Researcher: The target is a carboxymuconolactone decarboxylase family protein from Halieaceae.

Target sequence: MIDERFEAGMNVINELFPPTDGQEKPQPPYPEEIAADFAKFSVSTVMGDIWGREGLDKSKRALITIGALTVMDKPQQLKSYIEAALTLGVSRSEISEAIMHVSMYGGVPSAIQALAVAKEVFES

Starting nanobody: QVQLVESGGGSVQAGGSLRLSCAASGYTASLRIMGWFRQAPGKEREGVAALIYSLGITYYADSVKGRFTVSLDNAKNTVYLQMNSLKPEDTALYYCAAARGYSPKGLDEGIYDYWGQGTQVTVSA

Modelled complex:
């Protein structure tokens, strides 16, 4: 039986993180005992239930997500969502301004690290 | 592009085991799903097993659950189908297939972009 929330989430993943001939992550970073269940849960909720909502464009959701991950100091996840934002057509300038914007709320040290992550993505 | 080559087919008595291999070559970094399909004489091709690379998710047809196991050797870009407790009904031409996009429909042949030539499996009563 096909789970509609999971299918919607898979469609969002394909949009945000389309396959490329470049590098891809080889394996999920989760323990084998839970990896499939966690993947089904997170894909269905984060991507299906939230990112799939009509009321806000995915490009704008990407900017919100970049801001939140900057403040939370989560550079690994931030790298992925900066890449997704570029895929959605968000400019390097807009991404940089989003990080600058949240520096007032999350602190300059977190913004410094996030700008370094952004530079790395832009230059890769 | 991507080239898929199956091997390991052959003849075996009922209750026996075989292990099929599917070696992928070419631009394989973009592949997301590998699947196994089979077509028995006079029947339509059907999905047998599939694996979503980075998510650790597998699918099995009800007719093979508990008997077949799909696995991946990512370093060799090779997917395997371990077939245990084989039955005459498992006799078919087995195909490997690969898809570039994610999909929850791993047993649906319509999602697959690349196909191998097939390897014959024959199970005697």
């Amino acid at each position: 039986m096909i789970d509609e929330r999971f299918e919607a989430g898979m469609n969002v993943i394909n949009e945000l993180f389309p396959p490329t001939d470049g590098q891809e992550k080889p394996q999920p970073p989760y323990p084998e005992e839970i990896a499939a269940d966690f993947a089904k849960f997170s894909v269905s909720t984060v991507m299906g239930d939230i990112w799939g909502r009509e009321g806000l464009d995915k490009s704008k959701r990407a900017l919100i997500t970049i801001g939140a991950l900057t403040v939370m100091d989560k550079p690994q996840q931030l790298k992925s969502y900066i890449e997704a934002a570029l895929t959605l057509g968000v400019s390097r300038s807009e991404i940089s301004e989003a990080i600058m914007h949240v520096s007032m709320y999350g602190g300059v040290p977190s913004a410094i690290q996030a700008l370094a992550v952004a530079k790395e993505v832009f230059e890769s | 592009q991507v080239q898929l080559v199956e091997s390991g087919g052959g003849s075996v008595q009922a209750g026996g085991s075989l292990r099929l291999s599917c070696a992928a070559s070419g631009y394989t970094a973009s592949l997301r799903i590998m699947g196994w399909f089979r077509q028995a004489p006079g029947k339509e091709r059907e999905g047998v097993a599939a694996l979503i690379y980075s998510l650790g998710i597998t699918y099995y047809a009800d007719s093979v659950k508990g008997r077949f196991t799909v696995s991946l050797d990512n370093a060799k870009n090779t997917v395997y189908l371990q077939m245990n407790s084989l039955k005459p009904e498992d006799t078919a031409l087995y195909y490997c297939a690969a898809a570039r996009g994610y999909s929850p429909k791993g047993l649906d042949e319509g999602i697959y972009d690349y196909w191998g030539q097939g390897t014959q499996v024959t199970v005697s009563a």

Modeller: Every structure and outcome here is a computed prediction, with no assay behind it.

Researcher: Numbering each chain sequentially, what does arginine in place of the binder's Lys105, in CDR3, do?

Modeller: The edit is predicted to be beneficial, and this design becomes the baseline. Both side chains rest against target Ile2 and form a salt bridge with Glu7. Arginine's broader charged group may suit that glutamate better, though the contacts show no difference.

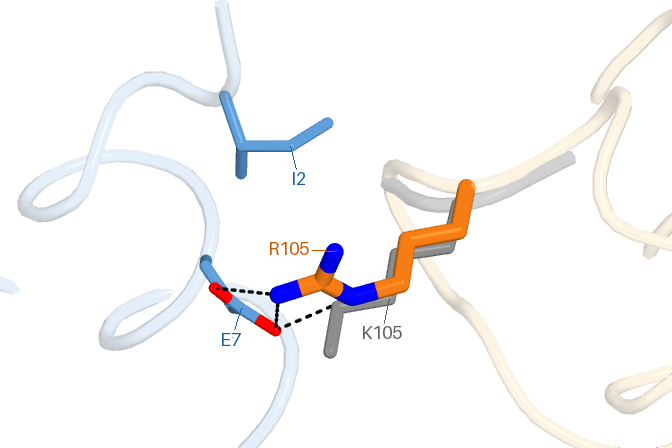
Arginine (orange) in place of Lys105 (gray), with target Ile2 and Glu7 (blue). Each close-up shows one of several predicted models, with close polar atoms joined by dashes; the discussion ignores those that don't recur across predictions.

Researcher: What about histidine in place of Arg32, in CDR1?

Modeller: That is predicted to be deleterious, so arginine stays. Although close to the like charge of target Lys25, arginine lies against Pro19, which the shorter histidine only grazes. Binder Tyr27 also loses its contact with target Asp21.

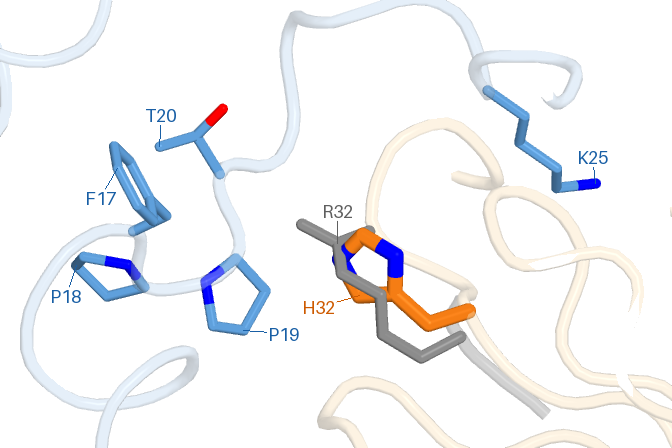
Histidine in place of Arg32, with target Phe17, Pro19 and Lys25.

Researcher: And phenylalanine in place of Leu55, in CDR2?

Modeller: It is predicted to be beneficial and joins the baseline. Leucine sits against target Met10 and Ala39; phenylalanine keeps both and reaches Val43. The larger ring probably covers this hydrophobic helical surface more fully.

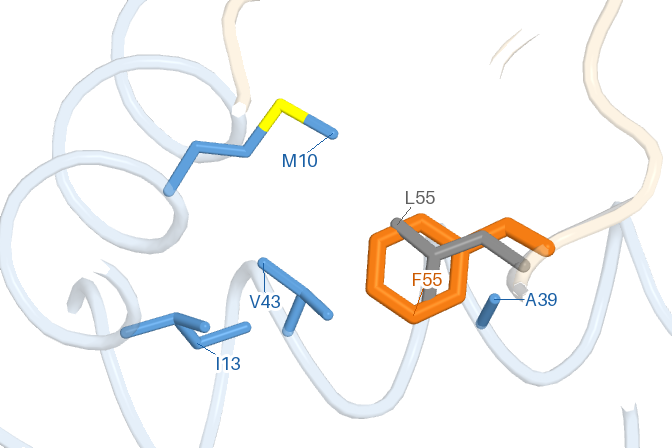
Phenylalanine in place of Leu55, with target Met10, Ile13, Ala39 and Val43.

Researcher: Staying in CDR2, how about histidine in place of Tyr53 with alanine in place of Ser54?

Modeller: Together they are predicted to be strongly beneficial, and both are kept. Local contacts hardly explain it: position 53 skims target Pro26 either way, while position 54 trades packing against Pro26 for a faint touch on Pro29. Elsewhere, binder Arg32 gains hydrogen bonds to target Asn14 and the Phe17 backbone, and binder Arg100 settles against target Pro19. Smaller side chains may let the nanobody seat better, but neither edit can be credited alone.

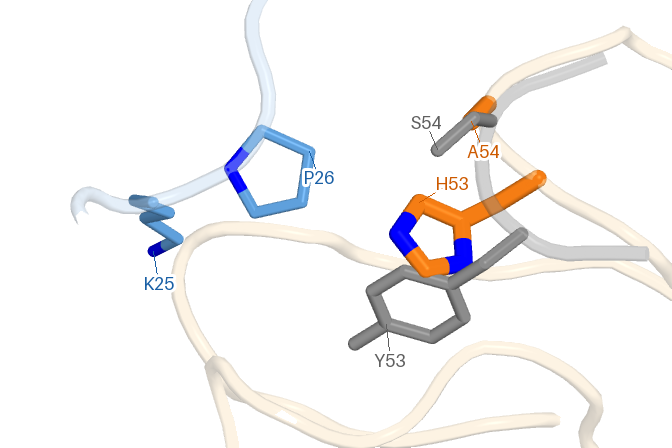
Histidine in place of Tyr53 and alanine in place of Ser54, with target Lys25 and Pro26.

Researcher: What happens with tyrosine in place of Phe55 and leucine in place of Ile57, in the same loop?

Modeller: This design is predicted to be deleterious, leaving the baseline unchanged. Tyrosine retains target Ala39 but loses Met10, Val43 and a backbone hydrogen bond with Ala36. Leucine, like isoleucine, meets target Phe6, Ala36 and Lys40. Binder Ala29 picks up target Glu24, while binder Pro104 leaves target Ile2. A hydroxyl may suit the hydrophobic patch poorly, though the two edits cannot be separated.

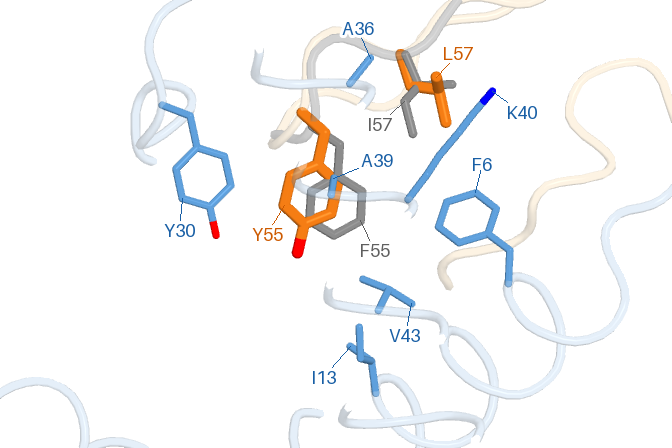
Tyrosine in place of Phe55 and leucine in place of Ile57, with target Phe6, Ala36, Ala39, Lys40 and Val43.

Researcher: How does tyrosine in place of Pro104, in CDR3, fare?

Modeller: The prediction is strongly deleterious, so proline remains. It nestles against target Ile2, Phe6, Glu7 and Met10. Tyrosine adds a hydrogen bond to Glu7 but gives up Ile2 and Met10, and the binder's neighbouring Arg105 loses both its packing and its salt bridge. Compact, rigid proline may shape the loop so that both positions engage.

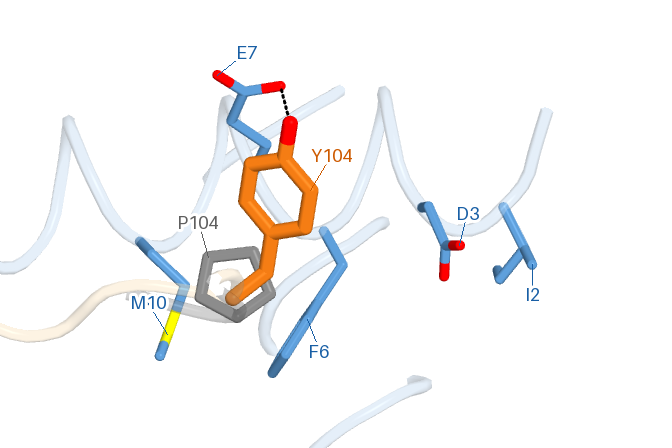
Tyrosine in place of Pro104, with target Ile2, Phe6, Glu7 and Met10.

Researcher: And proline in place of Ser30, in CDR1?

Modeller: That is predicted to be neutral and is not carried forward. Serine only brushes the target loop around Pro19, whereas proline rests on its Gln23. Binder Thr28 gains hydrogen bonds to target Asp21 and Gly22, but binder Tyr27 loses its packing, and Arg32 and Arg100 lose hydrogen bonds to target Asn14 and Pro19 respectively. Gains and losses seem to cancel.

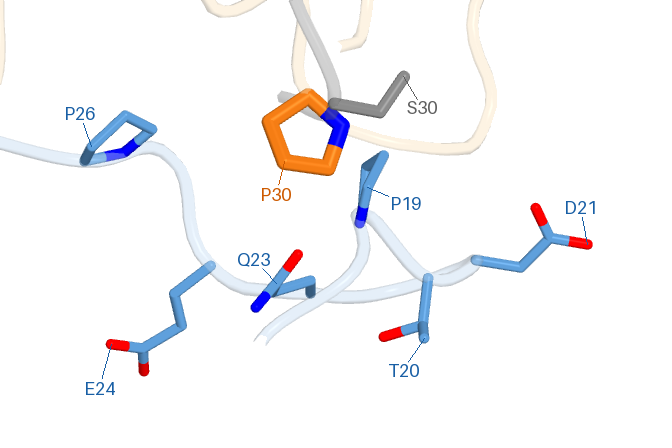
Proline in place of Ser30, with target Pro19, Thr20, Asp21 and Gln23.

Researcher: What of arginine in place of Tyr102, in CDR3?

Modeller: It is predicted to be strongly deleterious, and tyrosine stays. Tyrosine lies against target Met10 and Ile13, with a backbone hydrogen bond to Asn14. The arginine design cannot be placed reliably, so its contacts are unknown; losing a large ring from this nonpolar surface is a plausible cause.

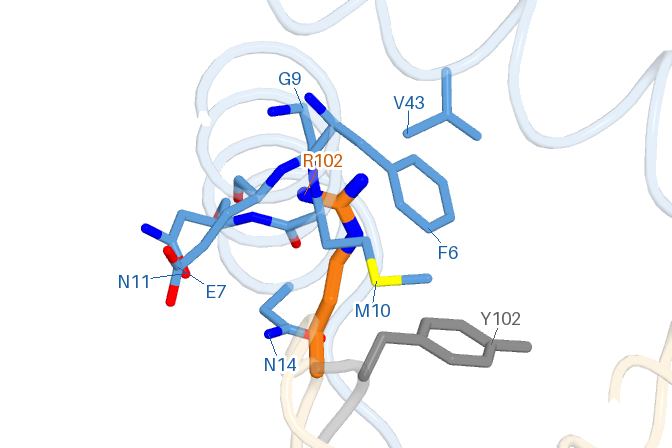
Arginine in place of Tyr102, overlaid on the baseline's pose, with target Phe6, Met10 and Asn14.

Researcher: What does valine in place of Ile57 do in CDR2?

Modeller: A deleterious effect is predicted, so isoleucine is retained. Valine still meets target Ala36 and Lys40 but no longer Phe6, which also loses contact with binder Pro104. Isoleucine's extra carbon appears to help it reach that ring.

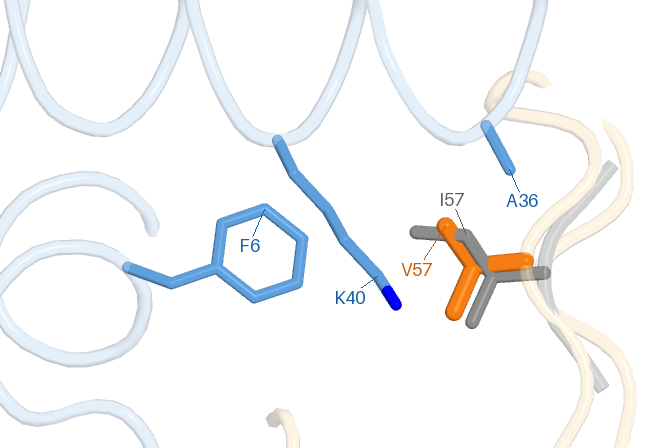
Valine in place of Ile57, with target Phe6, Ala36 and Lys40.

Researcher: Suppose the binder has arginine in place of Ser30 and histidine in place of Tyr102?

Modeller: The pair is predicted to be strongly deleterious, and neither is kept. Arginine replaces serine's light loop contacts with a positive charge near target Lys25. Histidine preserves the contacts with target Met10 and Asn14 but loses Ile13. Binder Asn74 and Arg100 also lose hydrogen bonds. Repulsion, reduced hydrophobic cover or both could be responsible.

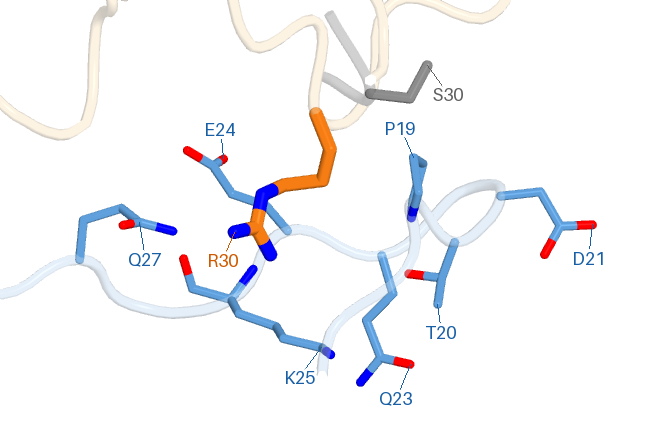
Arginine in place of Ser30, with target Pro19, Asp21, Gln23 and Lys25.

Researcher: How about tyrosine in place of Arg32?

Modeller: The edit is predicted to be deleterious, and the baseline stands. Tyrosine keeps target Pro19, adds Gln23 and Pro26, and hydrogen bonds to Gln23. However, arginine's hydrogen bonds to target Asn14 and the Phe17 backbone disappear, suggesting that they matter more than the added packing.

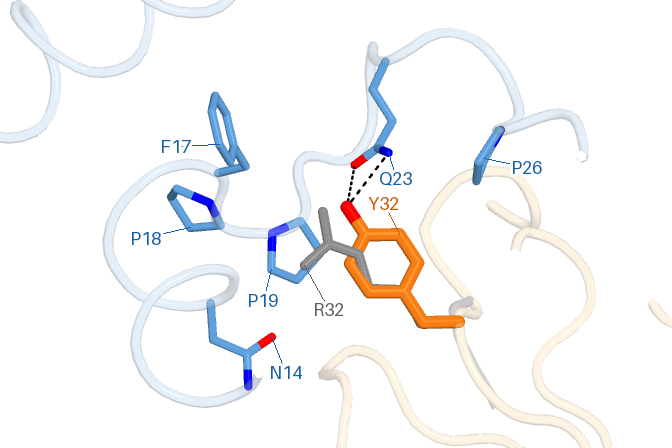
Tyrosine in place of Arg32, with target Asn14, Phe17, Pro19, Gln23 and Pro26.

Researcher: And valine in place of Ile52, in CDR2, with glutamine in place of Arg105?

Modeller: This design is predicted to be strongly deleterious and is set aside. In the baseline, Ile52 only grazes target Met10, while Arg105 engages target Ile2 and Glu7. Uncharged glutamine cannot form the salt bridge, but with paired edits and no trustworthy model of the complex, the cause remains uncertain.

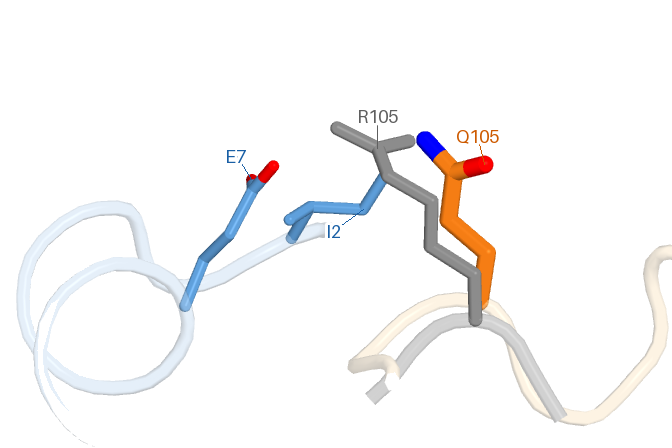
Glutamine in place of Arg105, with target Ile2 and Glu7.

Researcher: What follows from arginine in place of Ser103, in CDR3?

Modeller: A strongly deleterious effect is predicted, so serine stays. Either residue makes only glancing contact with target Met10. Further away, binder Ala29 and Ser30 gain packing on the target loop, but binder Arg32 loses its hydrogen bonds, as does framework Asn74 with target Lys25. The bulkier side chain may shift how the nanobody sits.

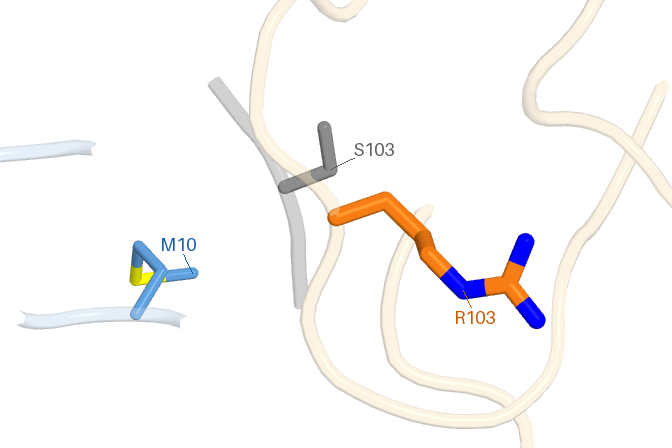
Arginine in place of Ser103, with target Met10.

Researcher: What about isoleucine in place of Ser30 together with histidine in place of Arg32?

Modeller: That combination is predicted to be strongly deleterious and is dropped. Isoleucine rests against target Thr20, which serine only brushes. Histidine lacks arginine's hydrogen bonds and scarcely reaches target Pro19 and Pro26. This fits histidine's result on an earlier baseline, although isoleucine may contribute too.

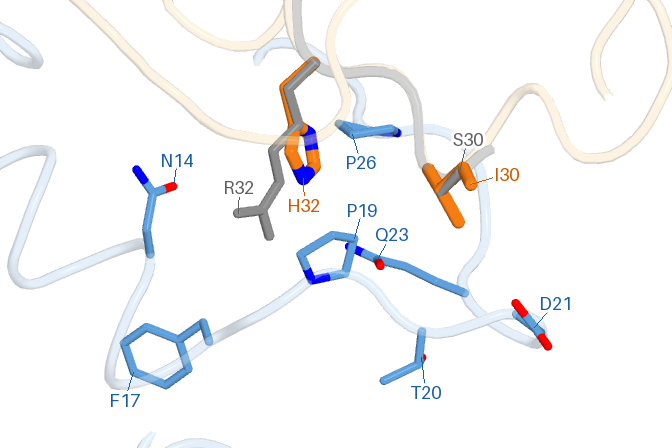
Isoleucine in place of Ser30 and histidine in place of Arg32, with target Asn14, Phe17, Pro19 and Thr20.

Researcher: And histidine in place of both Tyr27, in CDR1, and Pro104?

Modeller: These edits are predicted to be strongly deleterious, so the baseline holds. Position 27 still meets target Asp21, but position 104 loses target Ile2 and Phe6. Binder Phe55 leaves target Met10, and binder Arg105 loses its packing and salt bridge. The resemblance to tyrosine at 104 points towards the loss of proline, without isolating it.

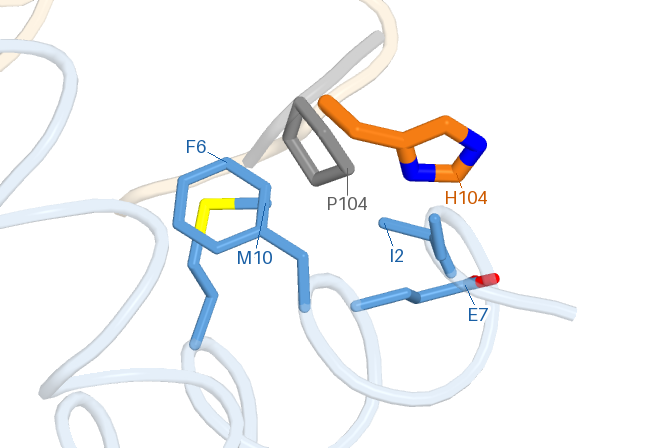
Histidine in place of Pro104, with target Ile2, Phe6, Glu7 and Met10.

Researcher: Which design is best overall?

Modeller: The one with histidine in place of Tyr53, alanine in place of Ser54, phenylalanine in place of Leu55 and arginine in place of Lys105. It is predicted to be far better than the start, with a confidently modelled interface.

Its sequence: QVQLVESGGGSVQAGGSLRLSCAASGYTASLRIMGWFRQAPGKEREGVAALIHAFGITYYADSVKGRFTVSLDNAKNTVYLQMNSLKPEDTALYYCAAARGYSPRGLDEGIYDYWGQGTQVTVSA

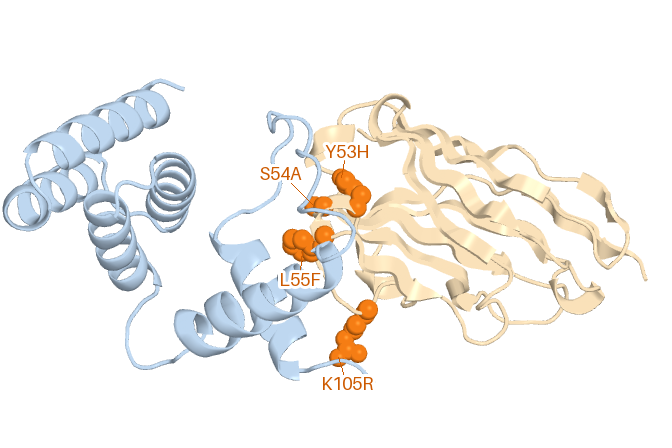
The whole final complex, with the target pale blue, the binder pale orange and side chains that differ from the start as orange spheres.

Researcher: What does this target want from a binder?

Modeller: The predictions favor close hydrophobic cover of the target helices around Phe6 and Met10, supplied by binder Phe55, Ile57, Tyr102 and Pro104. Polar contacts flank this patch: binder Arg105 pairs with target Glu7, and binder Arg32 hydrogen bonds to target Asn14 and Phe17. Binder Tyr27, Asn74 and Arg100 hold the target loop from Pro19 to Lys25. The smaller histidine and alanine are favored as a pair at 53 and 54.

The predictions argue against aromatic rings at binder positions 32 and 104, a shorter side chain at 57, and arginine at 102 or 103. They favor new contacts that leave the hydrophobic patch and the arginine anchors intact.